Researcher: The target is the sulfur carrier protein ThiS from Shewanella: MKVRQVVNEGITVIEIHINGEPHQLAATISLTKLLKARHIEPQSIAVVVNEIIIPRSQWPQHQCEMGDVIELFSAVAGG

The starting binder is a nanobody: EVQLVESGGGLVQPGGSLRLSCAASGRTGTINYSGWFRQAPGQEREFVALISVSDRQTDYSDSAKGRFTISRDNAKNTVYLQMNSLKPEDTGVYFCAAKSRGSKQYDYWGQGTQVTVSS

Folding the sequences together gives this model.
Amino acid sequence: MKVRQVVNEGITVIEIHINGEPHQLAATISLTKLLKARHIEPQSIAVVVNEIIIPRSQWPQHQCEMGDVIELFSAVAGG
Amino acid sequence: EVQLVESGGGLVQPGGSLRLSCAASGRTGTINYSGWFRQAPGQEREFVALISVSDRQTDYSDSAKGRFTISRDNAKNTVYLQMNSLKPEDTGVYFCAAKSRGSKQYDYWGQGTQVTVSS
Repeated sequence: MKVRQVVNEGITVIEIHINGEPHQLAATISLTKLLKARHIEPQSIAVVVNEIIIPRSQWPQHQCEMGDVIELFSAVAGG
Repeated sequence: EVQLVESGGGLVQPGGSLRLSCAASGRTGTINYSGWFRQAPGQEREFVALISVSDRQTDYSDSAKGRFTISRDNAKNTVYLQMNSLKPEDTGVYFCAAKSRGSKQYDYWGQGTQVTVSS
């Protein structure tokens, strides 16, 4: 027996992995928005998606999709 | 595990060139990306360039693009940063870094090499 109380039809939950940890997104977002939401300084990192380096010039157009494996190659803050 | 040793830093006049080297030793087979970061006095460490070991795709910071070139010699496990048209703003300690597949716990860093651009 199904119990249906779908309150928000059309909402897509997208799971991505960032540095090996799962994250849920309500919708596809660009790499630029993803980094901003995580409070990451763009000048401190490089981004790899599915083992492919994504040049920073492409970040505003690159949409994160279901199943993406994202690796952030980040600087360690100096002391 | 993996040790990274940078070399090639020094004093150069504006407009000059330097080539940095980063030699990797140890269990280097797990490294899938190598790159360069830099830190000026009183500033946060910032990204300069990254290269993929397998397919040699690259990314550059806005400040490096067009002037710096990252490359890799797989036989020597060595990554290079060719820096041309150097400016005083490029002054800082340059760190080599390497990332192993799948985990932050495999990120490795060298000790840094000083680059000074001054007339």

Where do they meet?

Modeller: The site centres on a hydrophobic patch formed by the target's Ala46, Val48, Ile53 and Phe73, bordered by its charged Glu51, Glu71 and Arg56. The nanobody uses all three CDR loops, plus framework residues including Phe37, Phe47 and Trp109. Numbering runs sequentially along each chain, with no antibody scheme. All structures, and every gain, loss or neutral effect, are computed rather than measured.

Researcher: How does a mutant with Y33R, S34E, S100L and K104E fare?

Modeller: The binder's Tyr33, in CDR1, lies against the target's Val48, Ile53 and Phe73 and hydrogen-bonds to its Glu51 backbone. Ser34 grazes target Phe73. In CDR3, Lys104 meets target Asn19, while Ser100 has no lasting contact. The mutant ranks worse, so the start remains the incumbent. It has no reliable placement; new charges beside a hydrophobic patch are a plausible cause, but no mutation is isolated.

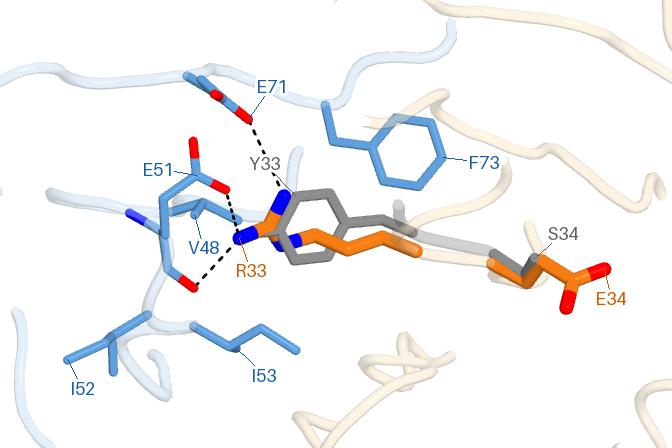
Y33R and S34E near target Val48, Ile53 and Phe73, with old side chains gray, new ones orange and target residues blue. Only one of the repeated predictions is pictured each time, with dashes for its possible hydrogen bonds; the discussion ignores those that don't recur across predictions.

Researcher: What about S34M alone?

Modeller: Ser34 has only that glancing contact with target Phe73. The mutant ranks about the same and is not kept. Methionine finds no steady partner, and the binder's Gln57 loses its packing against target Ile53. Position 34 appears to contribute little directly.

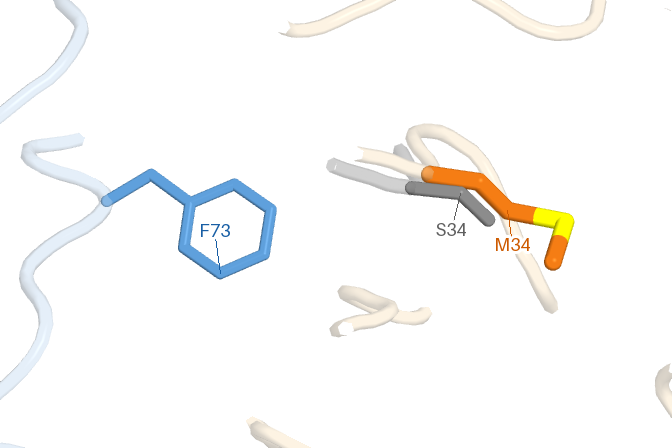
S34M beside target Phe73.

Researcher: And N32R?

Modeller: Asn32, in CDR1, makes no consistent contact. With arginine the design ranks better and becomes the incumbent. Arg32 forms a salt bridge with target Glu51, probably because its long, positive side chain reaches an acid that asparagine cannot.

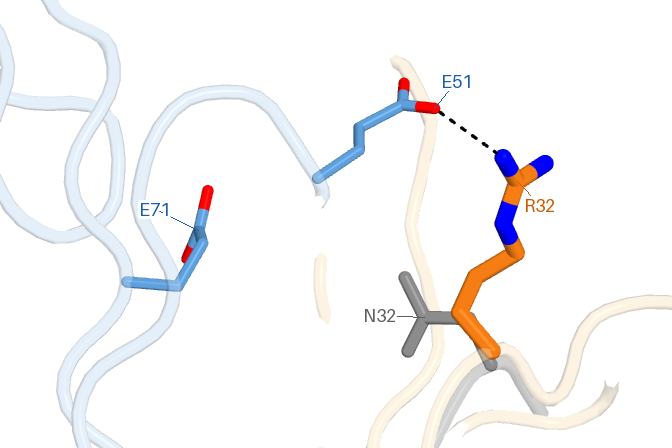
N32R with target Glu51 and Glu71.

Researcher: What happens with D59Y and D107Y together?

Modeller: Asp59, in CDR2, rests against target Pro55 and holds target Arg56 through a salt bridge and a hydrogen bond to its backbone. Asp107, in CDR3, has no regular partner. This pair ranks far worse and is dropped. Its binding geometry is uncertain. Tyrosine cannot supply Asp59's charge, which may explain the fall, though D107Y could contribute.

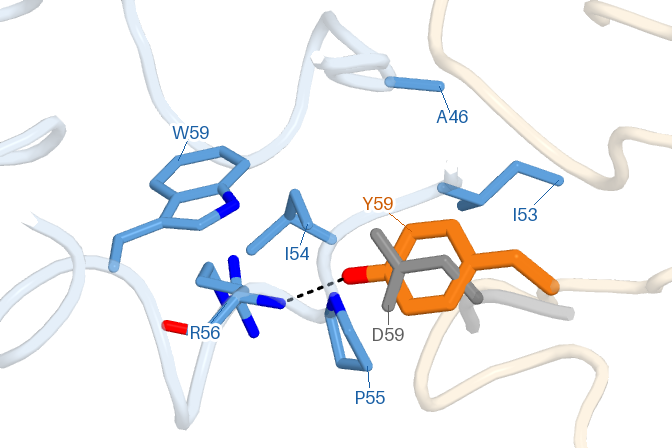
D59Y near target Pro55 and Arg56.

Researcher: How about K99I with D107P?

Modeller: Lys99, in CDR3, lies along target Glu71 and Phe73, while Asp107 is still unengaged. The result ranks better, and both mutations carry forward. Ile99 keeps the contact with target Phe73, which the binder's Leu50 loses, and Pro107 brushes target Ser74. Isoleucine may suit the aromatic surface and proline may stiffen the loop, but their effects cannot be separated.

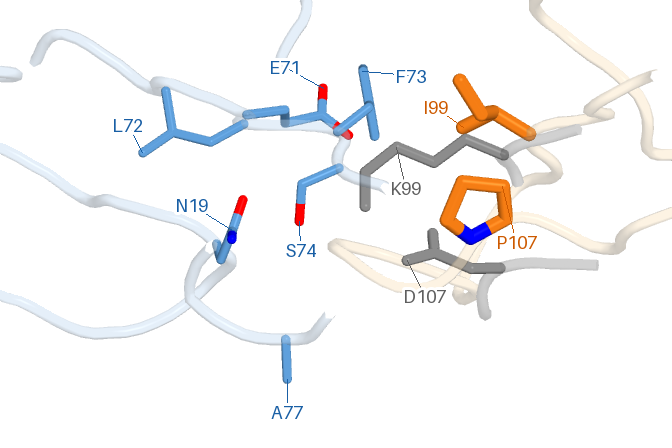
K99I and D107P with target Glu71, Phe73 and Ser74.

Researcher: What do R32Y and D59Y do?

Modeller: Arg32 pairs with target Glu51, and Asp59 with target Arg56. The mutant ranks far worse than the incumbent, which stays. No dependable structure emerges. Both mutations put a neutral ring in place of a charge, so losing those salt bridges is a likely cost.

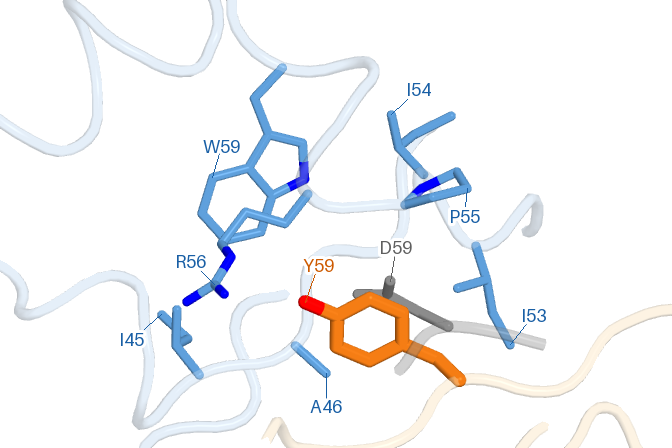
D59Y among target Ile54, Pro55 and Arg56.

Researcher: And I51M, D59Y, I99T and P107F?

Modeller: The binder's Ile51, in CDR2, skims target Ile53. Asp59 holds target Arg56, Ile99 covers target Phe73, and Pro107 just reaches target Ser74. Ranking far worse, this mutant is discarded. Its contacts cannot be assigned with confidence. The recurrence of D59Y casts suspicion on that mutation, although it always has company.

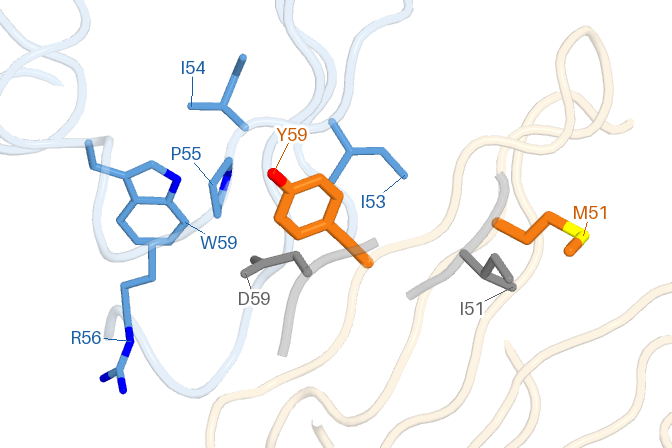
D59Y and I51M near target Ile53, Pro55 and Arg56.

Researcher: What of Y33P, I51T, Q57E and K104R?

Modeller: Tyr33 covers the target's hydrophobic patch, and Gln57, in CDR2, lies against target Ile52 and Ile53. Ile51 and Lys104 lightly touch target Ile53 and Phe73, respectively. The incumbent stays, as the mutant ranks far worse. The prediction settles on no clear arrangement. Proline removes the aromatic ring and constrains the CDR1 backbone, a plausible cause among these changes.

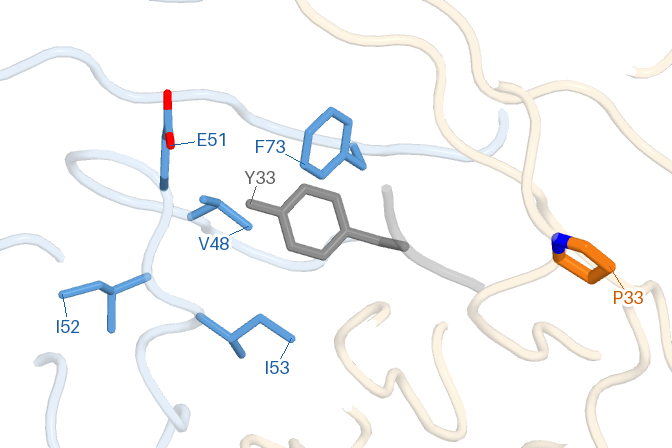
Y33P laid onto the earlier design's pose, with target Val48, Ile53 and Phe73.

Researcher: How does Y33F do by itself?

Modeller: Tyr33 contacts target Val48, Ile53 and Phe73, and bonds to the target's Glu51 backbone. Phenylalanine ranks better, giving a new incumbent. It preserves the hydrophobic contacts without the hydrogen bond. The ring therefore seems to be what matters, and the hydroxyl's bond may not repay the cost of taking it out of water.

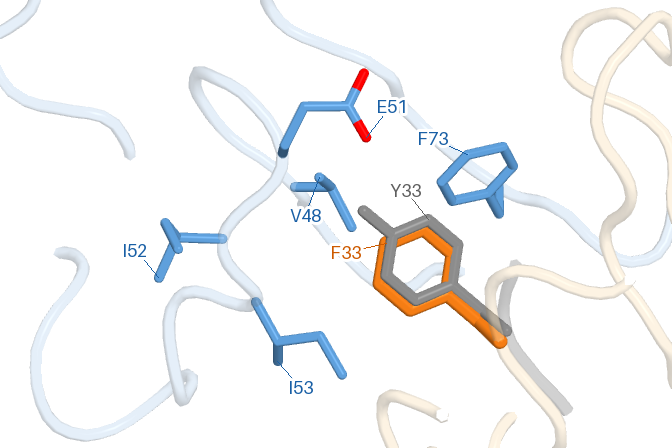
Y33F with target Val48, Glu51, Ile53 and Phe73.

Researcher: And D59L alone?

Modeller: Asp59 still sits against target Pro55 and engages both the side chain and backbone of target Arg56. This mutant ranks far worse and is rejected. It cannot be placed reliably, and here position 59 alone is responsible. Leucine is branched like aspartate, but its side chain has no charge and accepts no hydrogen bond. A need for the carboxylate would also fit the D59Y mutants.

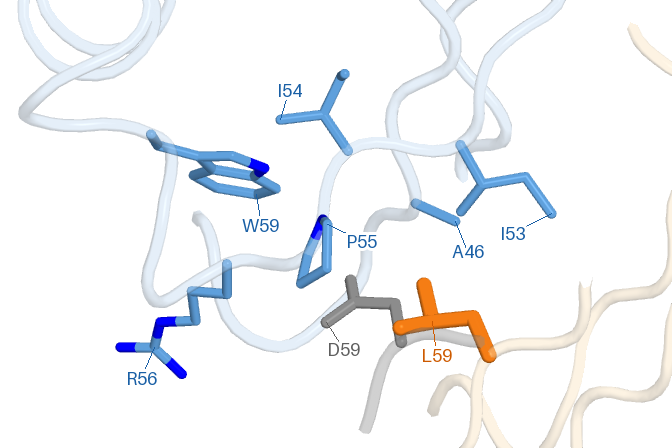
D59L beside target Pro55 and Arg56.

Researcher: What comes of F33P, K104G, Q105L and Y106F?

Modeller: Phe33 sits on the target's hydrophobic patch. In CDR3, Gln105 meets target Asn19, while Lys104 and Tyr106 graze target Phe73 and Val76, respectively. The combination ranks far worse and is set aside, with no trustworthy geometry. Both mutants with proline at 33 fare poorly, as does the one with arginine, suggesting a need for the ring, though none isolates its loss.

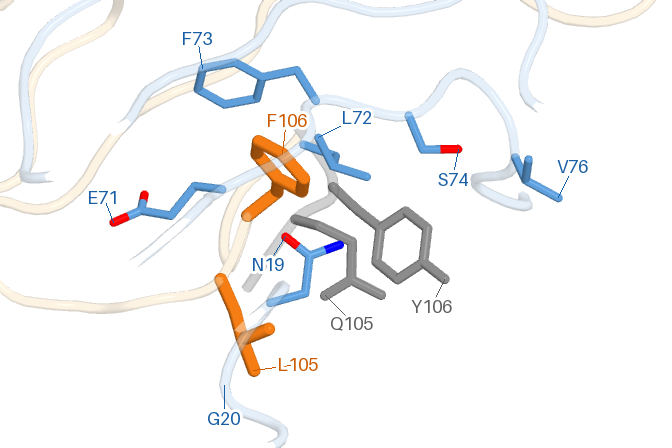
Q105L and Y106F near target Asn19, Phe73 and Val76.

Researcher: How about S34M, D55N, Q57S and T58I?

Modeller: Ser34 now has no steady contact. In CDR2, Gln57 leans on target Ile53, Asp55 skims target Ile52, and Thr58 brushes target Ile53 and Pro55. Together they rank better, and all enter the incumbent.

Asn55 hydrogen-bonds to the backbone of target Glu51. Ser57 bonds to the backbone of target Ile53 and fits against that residue and target Ile52. Ile58 keeps the same faint contacts, and Met34 has no steady ones. The backbone bonds are a plausible explanation, as is removing a negative charge near target Glu51, but the gain belongs to the set.

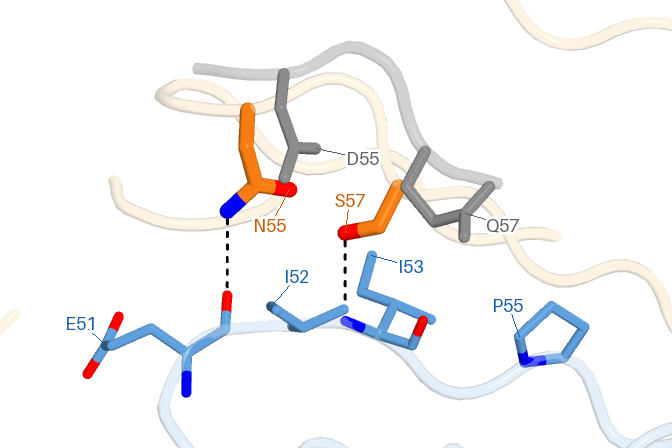
Q57S and D55N with target Glu51, Ile52 and Ile53.

Researcher: What does L50A do?

Modeller: Leu50, in CDR2, contacts target Ile53. The ranking is essentially unchanged, so leucine stays. Ala50 meets target Phe73, as do the binder's Phe37 and Ala97, while its Ser52 gains contact with target Ile53. The interface may settle around the smaller side chain, offsetting the lost bulk.

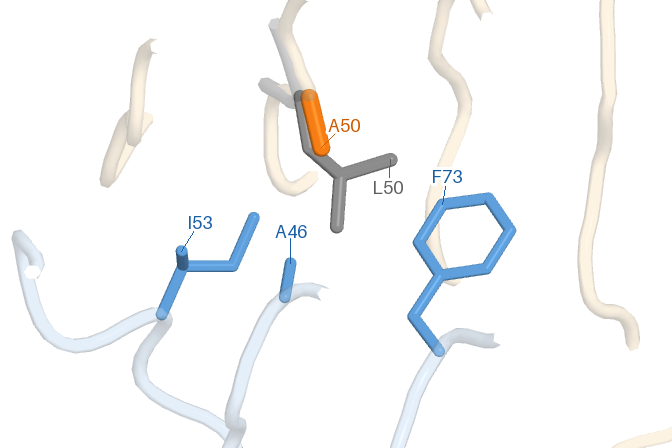
L50A with target Ala46, Ile53 and Phe73.

Researcher: And K104R?

Modeller: Lys104 only skims target Phe73. The mutant ranks about level with the incumbent and is not adopted. Arginine makes the same marginal contact, as might be expected of a conservative swap at the rim.

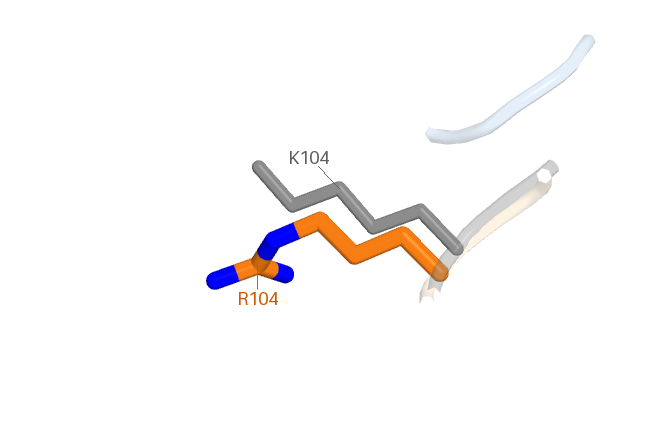
K104R, with no target residue close enough to be drawn.

Researcher: What about V53I, S100V, G102T and Q105L?

Modeller: The binder's Val53 in CDR2, and Ser100 and Gly102 in CDR3, have no persistent contacts. Gln105 lies against target Asn19 and Phe73. The mutant ranks neither clearly better nor worse, leaving the incumbent in place. Leu105 retains only the contact with target Asn19, and the others remain unengaged, which probably explains their tolerance.

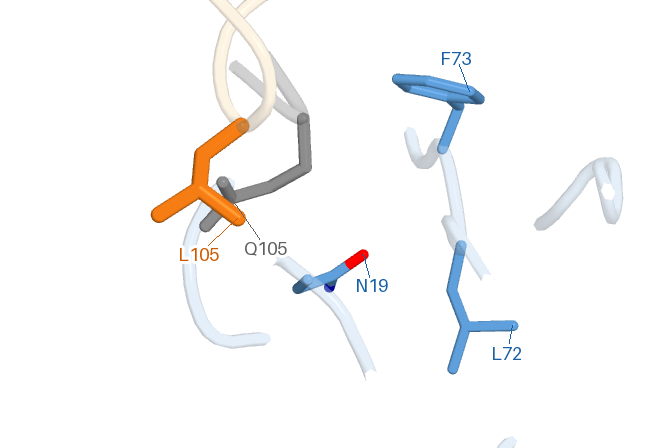
Q105L with target Asn19, Leu72 and Phe73.

Researcher: How do R32K, S52K, S57T and P107L fare?

Modeller: Arg32 now forms salt bridges with target Glu51 and Glu71. Ser57 contacts target Ile52 and Ile53, bonding to the latter's backbone. Ser52, in CDR2, grazes target Ile53, and Pro107 grazes target Ser74. This mutant ranks far worse and is not kept.

Lys32 makes no steady contact, Thr57 only brushes target Ile53, and Leu107 remains marginal. The binder's Asn55 loses its backbone bond, and its Gln105 and Tyr106 part from target Asn19 and Ala77. Lys52 does bond to the target's Glu51 backbone and contact its Ile53, and binder Arg101 gains a salt bridge to target Glu51. These gains apparently fail to cover the losses, though no single mutation can be blamed.

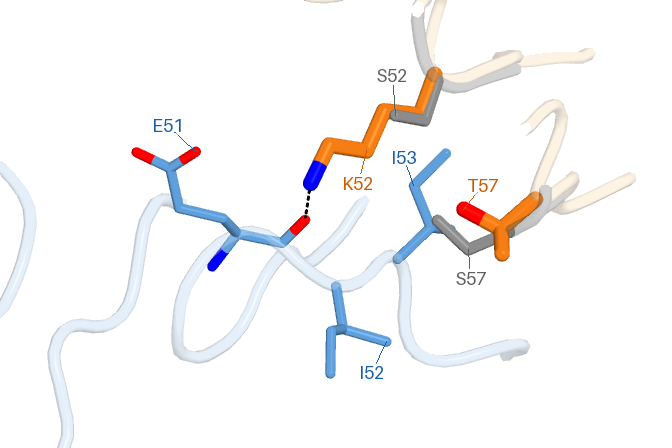
S52K and S57T with target Glu51, Ile52 and Ile53.

Researcher: Which design is best overall?

Modeller: The incumbent, carrying N32R, Y33F, S34M, D55N, Q57S, T58I, K99I and D107P, ranks far better than the start. Its sequence is: EVQLVESGGGLVQPGGSLRLSCAASGRTGTIRFMGWFRQAPGQEREFVALISVSNRSIDYSDSAKGRFTISRDNAKNTVYLQMNSLKPEDTGVYFCAAISRGSKQYPYWGQGTQVTVSS

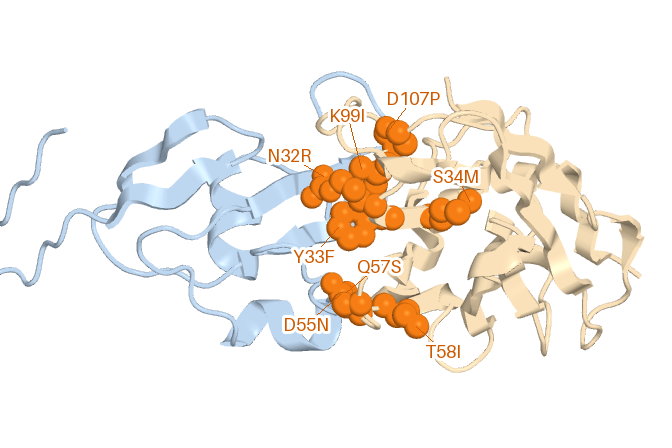
The final complex, with the target pale blue, the binder pale orange and side chains that differ from the start as orange spheres.

Researcher: What does this target want from a binder?

Modeller: The predictions favor a hydrophobic centre flanked by complementary charges. Single mutations give the clearest support for phenylalanine at binder position 33, over target Val48, Ile53 and Phe73; aspartate at 59, against target Arg56; and arginine at 32, reaching target Glu51 and, in the final design, Glu71.

Grouped mutations suggest small, neutral hydrogen-bonding residues at binder positions 55 and 57 to meet the target's backbone, and isoleucine at 99 against target Phe73, together with proline at 107. The framework adds contacts that no mutant tests: Phe47 and Tyr60 around target Arg56, and Phe37, Arg45 and Trp109 around target Ala75.

The predictions argue against replacing Asp59 with a hydrophobic residue and, less directly, against losing the ring at 33 or disturbing Arg32 and the CDR2 hydrogen bonds together. Shrinking the binder's Leu50, or making modest changes at its positions 34, 53, 100, 102, 104 and 105, appears tolerated but brings no predicted gain by itself.